# Substitutions in a nanobody designed against the MnmE G domain

The target is the TrmE-type G domain of MnmE, a tRNA modification GTPase from Leptospira biflexa serovar Patoc.

Target sequence: QSTVVLYGEPNTGKSSLMNLLIGKDRSIISDVPGTTRDYIAEELSLDGIPIRLVDTAGIRDTTDNIEQMGIERSKREADSANVKLFLIDTSLPFEKQSFLLKHKDRLFGSLIVANKIDSKHPSWHTESIHDIQEEFQLTISEISCKTKQGIPELLELLKSKLT

Starting nanobody: EVQLVESGGGVVQPGGSLRLSCAASGFTDTSRAPYWYRQAAGIERELIATILRRGNILYVDSVKGRFTISRDNSENTMYLQMNSLRAEDTGLYYCARPSEGNRRILYWGQGTLVTVSS

Co-folded model of the target and the binder:
């Protein structure tokens, strides 16, 4: 069984992407036991490949000890996953992608999923995507969960990483 | 041959300002993204700011709005203007640049100390 972790700031579309992936196969839905919240895993089959899909908690510093414990569990899950998907929200200004700096070392071997290309903020242009790709030496997949643009390509890329 | 030399650190009161400089030499590709890191006592080095190849800039949230990174195109010198300094900004500040062969490996300067105290 392979683990795919959806990782990124709140409201980047993690839940929407997870729902799209779940909608392709509804064989099993389960909650991952946790202390309080926000740690969701679903088990599904992606064209015959069994997958544990994990939606991590937001990656923010917090003074709430319960939320901090959830963040640390999410970081451990992301580090151990077979495939890590780092979602970024292109409808926000480019400077809002600052969480990439906090996780630079963790990004190795992961995929950047640039979501909401249907409503890109004016500060996003082809060069912005290229800058991120070049700097972090990562594969970037552009999608819109709303319009489903780029989803088939992301799925093919994901299957290739799992086999 | 590769050298990175930071300067401009010092002692400053909360709310004050400092400007750090990083002079780089010996790099074949001068268009590579430079980084500013900082390290408080007992904590791992933290990447806080960078200018990407095409001029896009990223800051961590804790310094956004207070720090400004910039670069002299003709001199291979990078700057970090630090305003509205706080006690938690105290630490050793490093500049760094990725190696050409493996961008996970960084060349580092010796660091310059910033102390914010009343």
């Amino acid at each position: 069984q392979s683990t795919v972790v959806l990782y990124g700031e709140p409201n980047t579309g993690k839940s929407s992407l997870m729902n799209l992936l779940i909608g392709k196969d509804r064989s099993i839905i389960s909650d991952v036991p946790g202390t309080t919240r926000d740690y969701i895993a679903e088990e599904l089959s992606l064209d015959g490949i069994p997958i544990r899909l994990v939606d991590t908690a937001g990656i923010r510093d917090t003074t709430d000890n319960i939320e901090q414990m959830g963040i640390e569990r999410s970081k451990r899950e992301a580090d151990s996953a077979n495939v890590k998907l780092f979602l970024i929200d292109t409808s926000l200004p480019f400077e809002k992608q600052s969480f990439l700096l906090k996780h630079k070392d963790r990004l190795f071997g992961s995929l950047i999923v640039a979501n909401k290309i249907d409503s890109k903020h004016p500060s996003w242009h082809t060069e912005s995507i290229h800058d991120i790709q070049e700097e972090f030496q990562l594969t970037i997949s552009e999608i819109s969960c709303k319009t489903k643009q780029g989803i088939p390509e992301l799925l093919e890329l994901l299957k290739s990483k799992l086999t | 041959e590769v050298q990175l030399v930071e300067s401009g650190g010092g002692v400053v009161q909360p709310g004050g300002s400092l400007r750090l400089s990083c002079a780089a030499s010996g790099f074949t590709d001068t268009s590579r993204a430079p980084y500013w890191y900082r390290q408080a006592a007992g904590i791992e080095r933290e990447l806080i700011a960078t200018i990407l190849r095409r001029g896009n800039i990223l800051y961590v949230d804790s310094v956004k709005g207070r720090f400004t990174i910039s670069r002299d195109n003709s001199e291979n010198t990078m700057y970090l203007q630090m305003n509205s300094l706080r006690a938690e900004d105290t630490g050793l500040y490093y500049c760094a640049r990725p190696s050409e062969g493996n961008r996970r490996i960084l060349y580092w300067g010796q660091g310059t100390l910033v102390t914010v105290s009343s």

The largely helical target site includes hydrophobic residues such as Phe94, Leu101 and Phe108, and the acidic Glu127, Asp131, Glu134 and Glu135. Numbering is sequential along each chain and follows no antibody scheme. All structures and binding changes here are computed rather than measured. Each variant is compared with the parent sequence, the best design so far.

## 1. R104S

In which direction does R104S push predicted binding?

Result: Nowhere; it stays about level. Serine in CDR3 touches target Phe108 as arginine does, suggesting that this contact does not need a long, charged side chain. The parent sequence keeps Arg104.

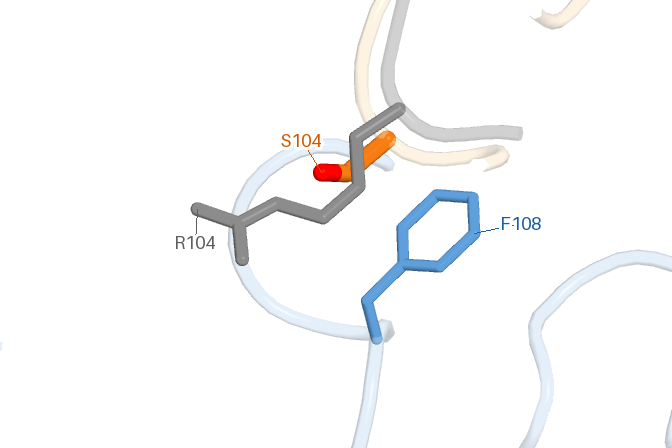
R104S beside target Phe108, with the old side chain gray, the new one orange and target residues blue. The close-ups each come from a single predicted structure, whose polar contacts are dashed; a bond that most other predictions lack is treated as absent in the text.

## 2. R54T+R103Y

If we introduce R54T+R103Y, should we expect the binder to improve?

Result: No, expect a decline. In the parent sequence, Arg54 of CDR2 forms salt bridges with target Asp131 and Glu134, and Arg103 of CDR3 with Glu135. Removing both charges may suit this acidic surface poorly, but the variant cannot be placed reliably on the target, and it is dropped.

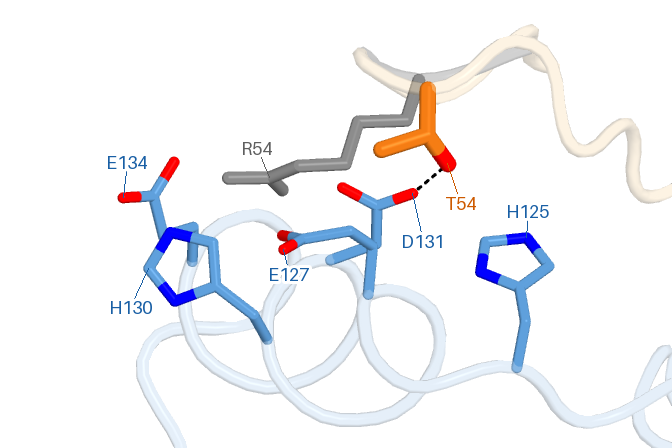
R54T near target Glu127, Asp131 and Glu134.

## 3. R103N

Should we expect R103N to leave binding intact, or change it?

Result: Change it, probably for the worse. Asparagine gives up arginine's salt bridge to target Glu135, instead touching Phe108 and hydrogen bonding to Gln137 and the Glu135 backbone. Binder Arg53 and Arg54 also lose salt bridges, which the new contacts may not repay. Arg103 stays.

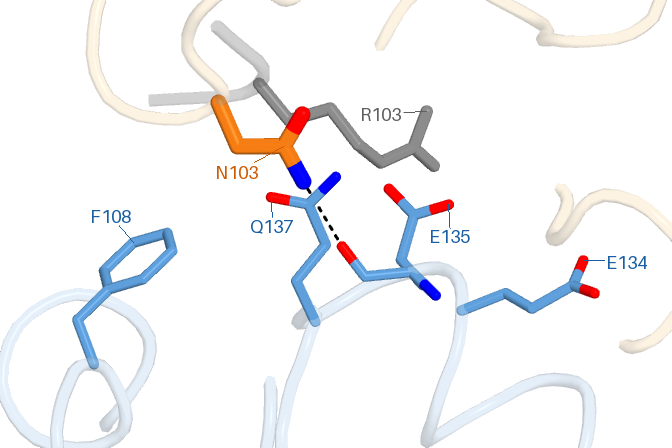
R103N with target Phe108, Glu134, Glu135 and Gln137.

## 4. R54Y

In which direction does R54Y push predicted binding?

Result: Downward. Tyrosine keeps the backbone hydrogen bond to target Asp131 and adds contact with His130, but its neutral ring cannot form arginine's salt bridges. That loss may contribute, though other contacts shift too. Arg54 stays.

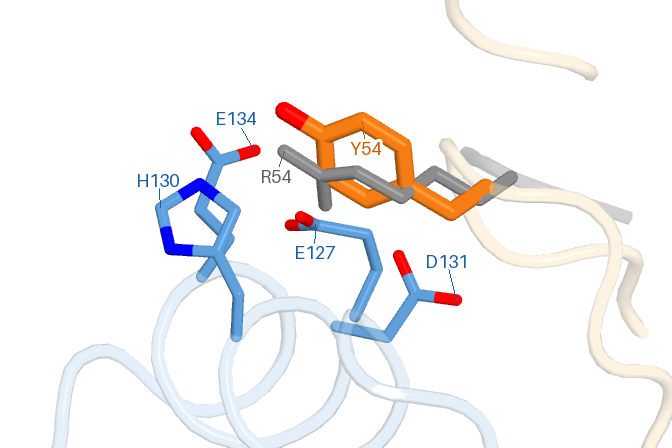
R54Y with target Glu127, His130, Asp131 and Glu134.

## 5. R54F

If we introduce R54F, should we expect the binder to improve?

Result: No, expect no meaningful change. Like arginine, phenylalanine lies against target Glu127 and Asp131. It forfeits the same salt bridges as tyrosine, so their loss alone cannot explain the previous decline. The parent sequence is unchanged.

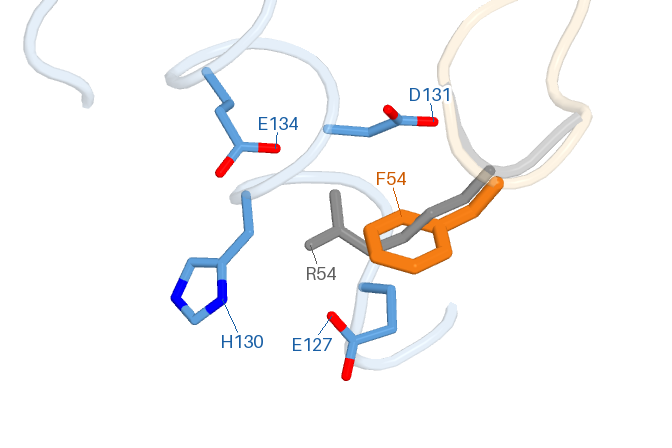
R54F with target Glu127, His130, Asp131 and Glu134.

## 6. R103K

Should we expect R103K to leave binding intact, or change it?

Result: Change it, for the better. Lysine keeps the hydrogen bond to the target's Glu134 backbone and the contact with Gln137, while leaving Glu135 and reaching Phe108. Binder Asn56 gains a hydrogen bond to target Ser128. Lysine may fit better while preserving a positive charge near the acidic helix, even without a salt bridge. R103K is carried forward.

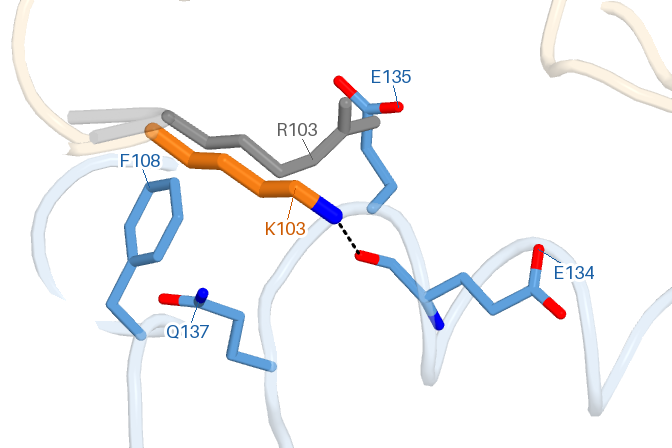
R103K with target Phe108, Glu134, Glu135 and Gln137.

## 7. T50E+R104L

In which direction does T50E+R104L push predicted binding?

Result: Steeply downward. In the parent sequence, Thr50 of CDR2 grazes target Leu101, while Arg104 touches Phe108 and hydrogen bonds to its backbone. Glutamate may be unwelcome beside a hydrophobic patch, but the variant has no dependable modelled arrangement and neither substitution can be singled out. Both are dropped.

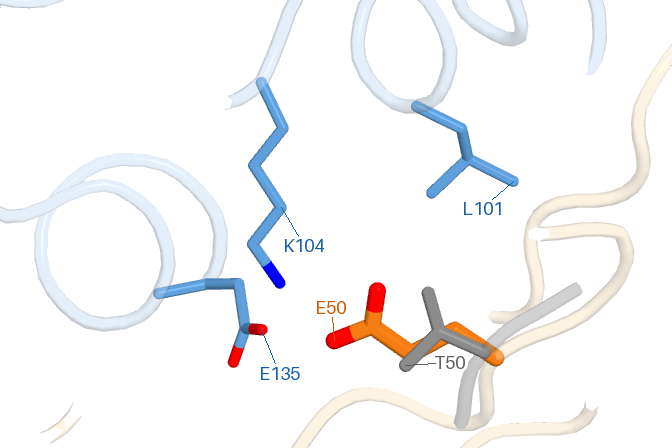
T50E near target Leu101, Lys104 and Glu135.

## 8. R54F

If we introduce R54F now that the binder carries Lys103, should we expect improvement?

Result: No, expect a decline. The ring touches target His130 and again forfeits arginine's salt bridges. This time binder Arg53 also loses its bridge to target Glu134, and Asn56 its hold on Ser128. The cost of a substitution apparently depends on the surrounding sequence. Arg54 stays.

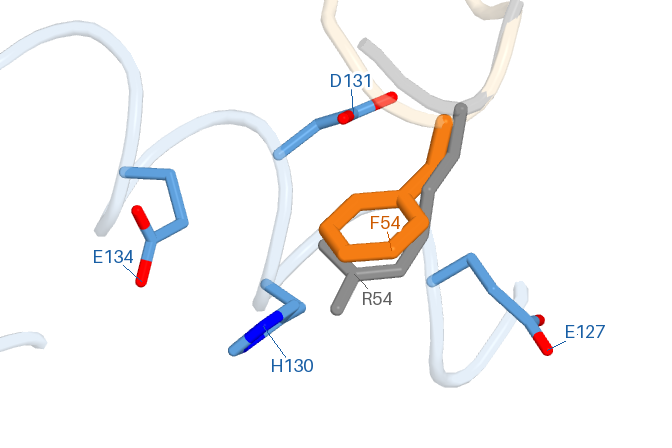
R54F beside target Glu127, His130, Asp131 and Glu134.

## 9. L52F

Should we expect L52F to leave binding intact, or change it?

Result: Change it, greatly for the better. Leucine in CDR2 rests against target Asp131 and Glu135; phenylalanine keeps both and reaches Phe94 and Phe136. The larger ring plausibly fills the space between these aromatic residues more fully. Binder Ala33 and Arg54 also gain contact with target Glu135 and His130, respectively. L52F is carried forward.

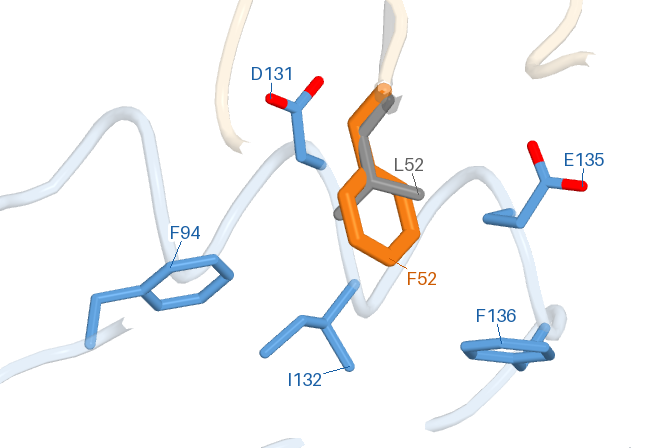
L52F among target Phe94, Asp131, Ile132, Glu135 and Phe136.

## 10. I57H+L106Q

In which direction does I57H+L106Q push predicted binding?

Result: Downward. Binder position 57 only brushes the target with either residue, while Gln106 in CDR3 turns a marginal contact with target Lys104 into a hydrogen bond. Losses elsewhere may outweigh this: framework Val60 and Asp61 part from target Leu101 and Ser98, and binder Lys103 loses its bond to the Glu134 backbone. Neither substitution is kept.

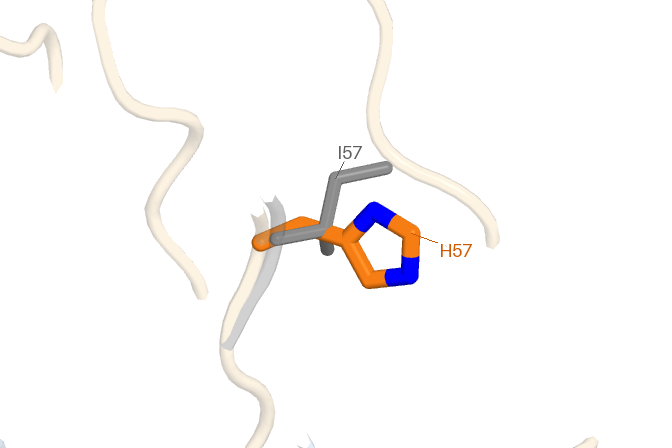
I57H, with no target residue close enough to be drawn.

## 11. N56S

If we introduce N56S, should we expect the binder to improve?

Result: No, expect no meaningful change. Serine in CDR2 preserves asparagine's hydrogen bonds to target Ser128 and Asp131 and adds a backbone bond to Asp131. Binder Lys103 and Arg104 lose their bonds to the target backbone, so gains and losses may cancel. Asn56 stays.

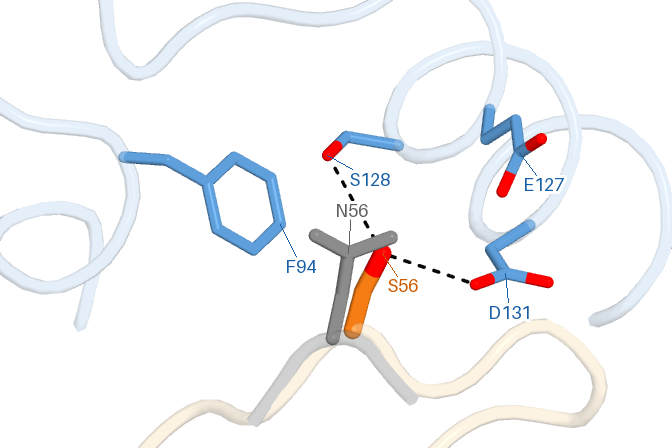
N56S with target Phe94, Ser128 and Asp131.

## 12. F52W+R53S

Should we expect F52W+R53S to leave binding intact, or change it?

Result: Change it, much for the worse. Tryptophan reaches target Ile132 but loses Phe136, and serine trades arginine's salt bridge with target Glu134 for a hydrogen bond to Asp131. An oversized ring, the lost charge or both could be responsible. The pair is dropped.

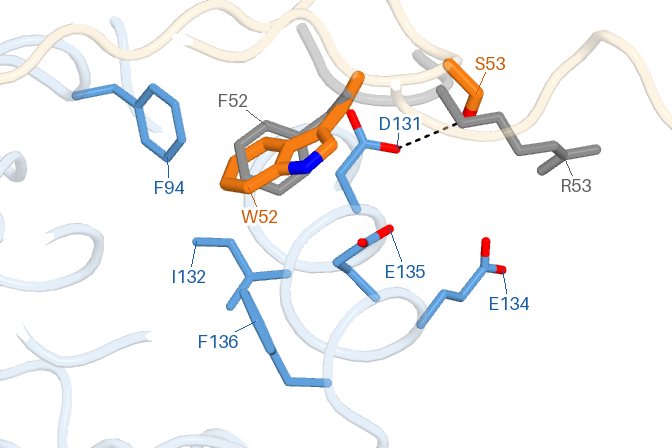
F52W+R53S with target Phe94, Asp131, Ile132, Glu134 and Phe136.

## 13. P34V+N56S

In which direction does P34V+N56S push predicted binding?

Result: Slightly upward. Ser56 again adds a backbone bond to target Asp131, and binder Phe52 shifts from target Phe94 to Ile132. Position 34 in CDR1 makes no lasting target contact as proline or valine. Since N56S alone is neutral, valine may help indirectly, perhaps through loop shape, though the contacts do not show how. Both are carried forward.

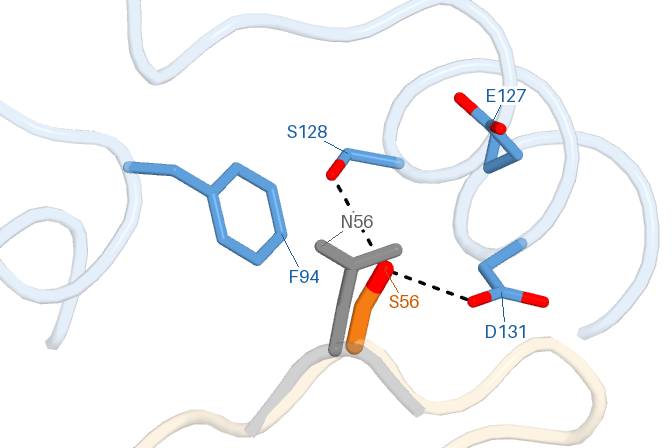
N56S beside target Phe94, Ser128 and Asp131.

## 14. F52L+K103R

If we introduce F52L+K103R, should we expect the binder to improve?

Result: No, expect no meaningful change. Leucine loses target Phe136, while arginine gains salt bridges to Glu134 and Glu135. These may offset each other, but the contacts do not fully explain why undoing two earlier gains costs so little. Phe52 and Lys103 stay.

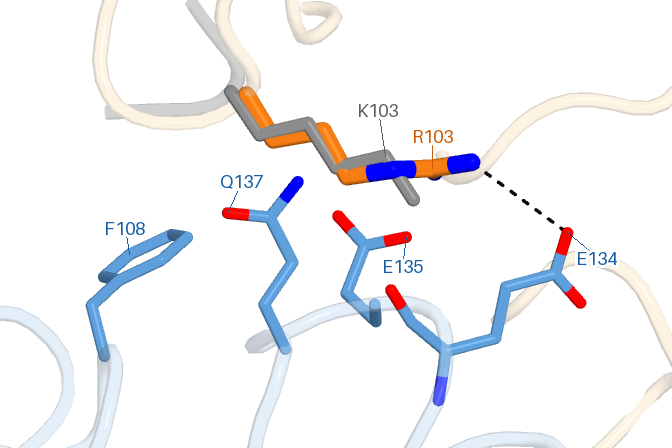
K103R with target Phe108, Glu134, Glu135 and Gln137.

## 15. R54K

Should we expect R54K to leave binding intact, or change it?

Result: Leave it essentially intact. Lysine keeps arginine's contacts with target Glu127, His130 and Asp131, though not its salt bridges. The retained charge, and a new bridge from binder Lys103 to target Glu134, may compensate. Arg54 stays.

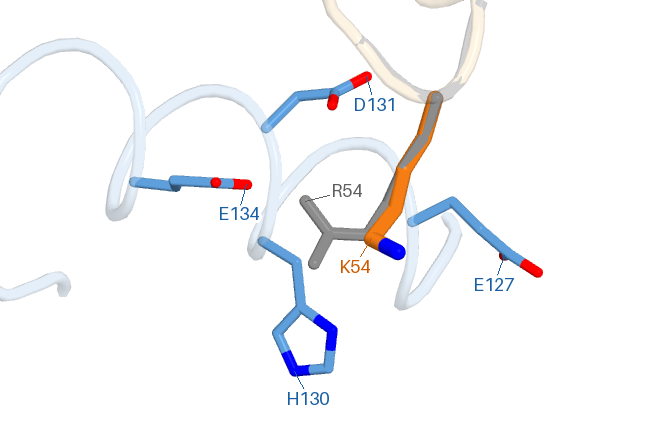
R54K with target Glu127, His130, Asp131 and Glu134.

## 16. F52R+G55R

In which direction does F52R+G55R push predicted binding?

Result: Steeply downward. Arg52 forms a salt bridge with target Glu135 but loses Phe136, and Arg55, like glycine, hardly reaches Asp131. A charge may sit poorly near target Ile132, or replacing glycine may strain CDR2, where Ser56 loses its backbone bond to the target. Neither substitution is kept.

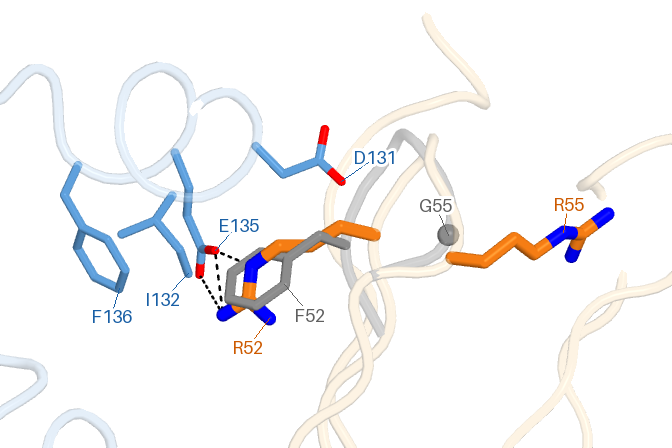
F52R+G55R with target Asp131, Ile132, Glu135 and Phe136.

## What does this target want from a binder?

The best design carries P34V+L52F+N56S+R103K and is predicted to bind far better than the starting nanobody, with a confidently modelled interface.

Final sequence: EVQLVESGGGVVQPGGSLRLSCAASGFTDTSRAVYWYRQAAGIERELIATIFRRGSILYVDSVKGRFTISRDNSENTMYLQMNSLRAEDTGLYYCARPSEGNKRILYWGQGTLVTVSS

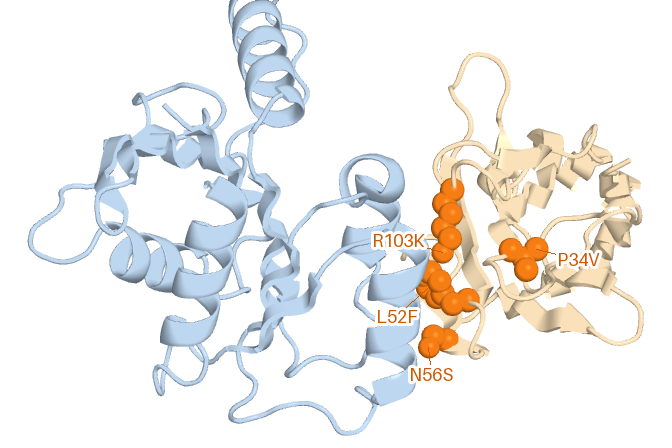
The final complex, with the target pale blue, the binder pale orange and side chains that differ from the start as orange spheres.

The predictions favor an interface built around CDR2, with a hydrophobic side chain at binder position 52 reaching toward target Ile132 and Phe136. Phenylalanine gives the largest gain, although leucine does about as well in a later variant with Arg103. A small polar residue at binder position 56 supplies hydrogen bonds to target Ser128 and Asp131, with serine slightly ahead when paired with Val34.

Facing the acidic helix, they favor positive side chains: arginine or lysine at binder positions 54 and 103, alongside the retained Arg53. Binder Tyr35, Leu47, Leu58 and Val60 cover the patch around target Phe94, Leu101 and Lys104, though none is varied here. Binder position 104 tolerates serine.

The predictions generally disfavor neutral replacements at 54 and 103. The largest declines come with T50E+R104L, F52W+R53S and F52R+G55R, which suggests caution with new charge or excess bulk around binder position 52, although no single substitution in those pairs is isolated. An added hydrogen bond or salt bridge does not by itself ensure better predicted binding.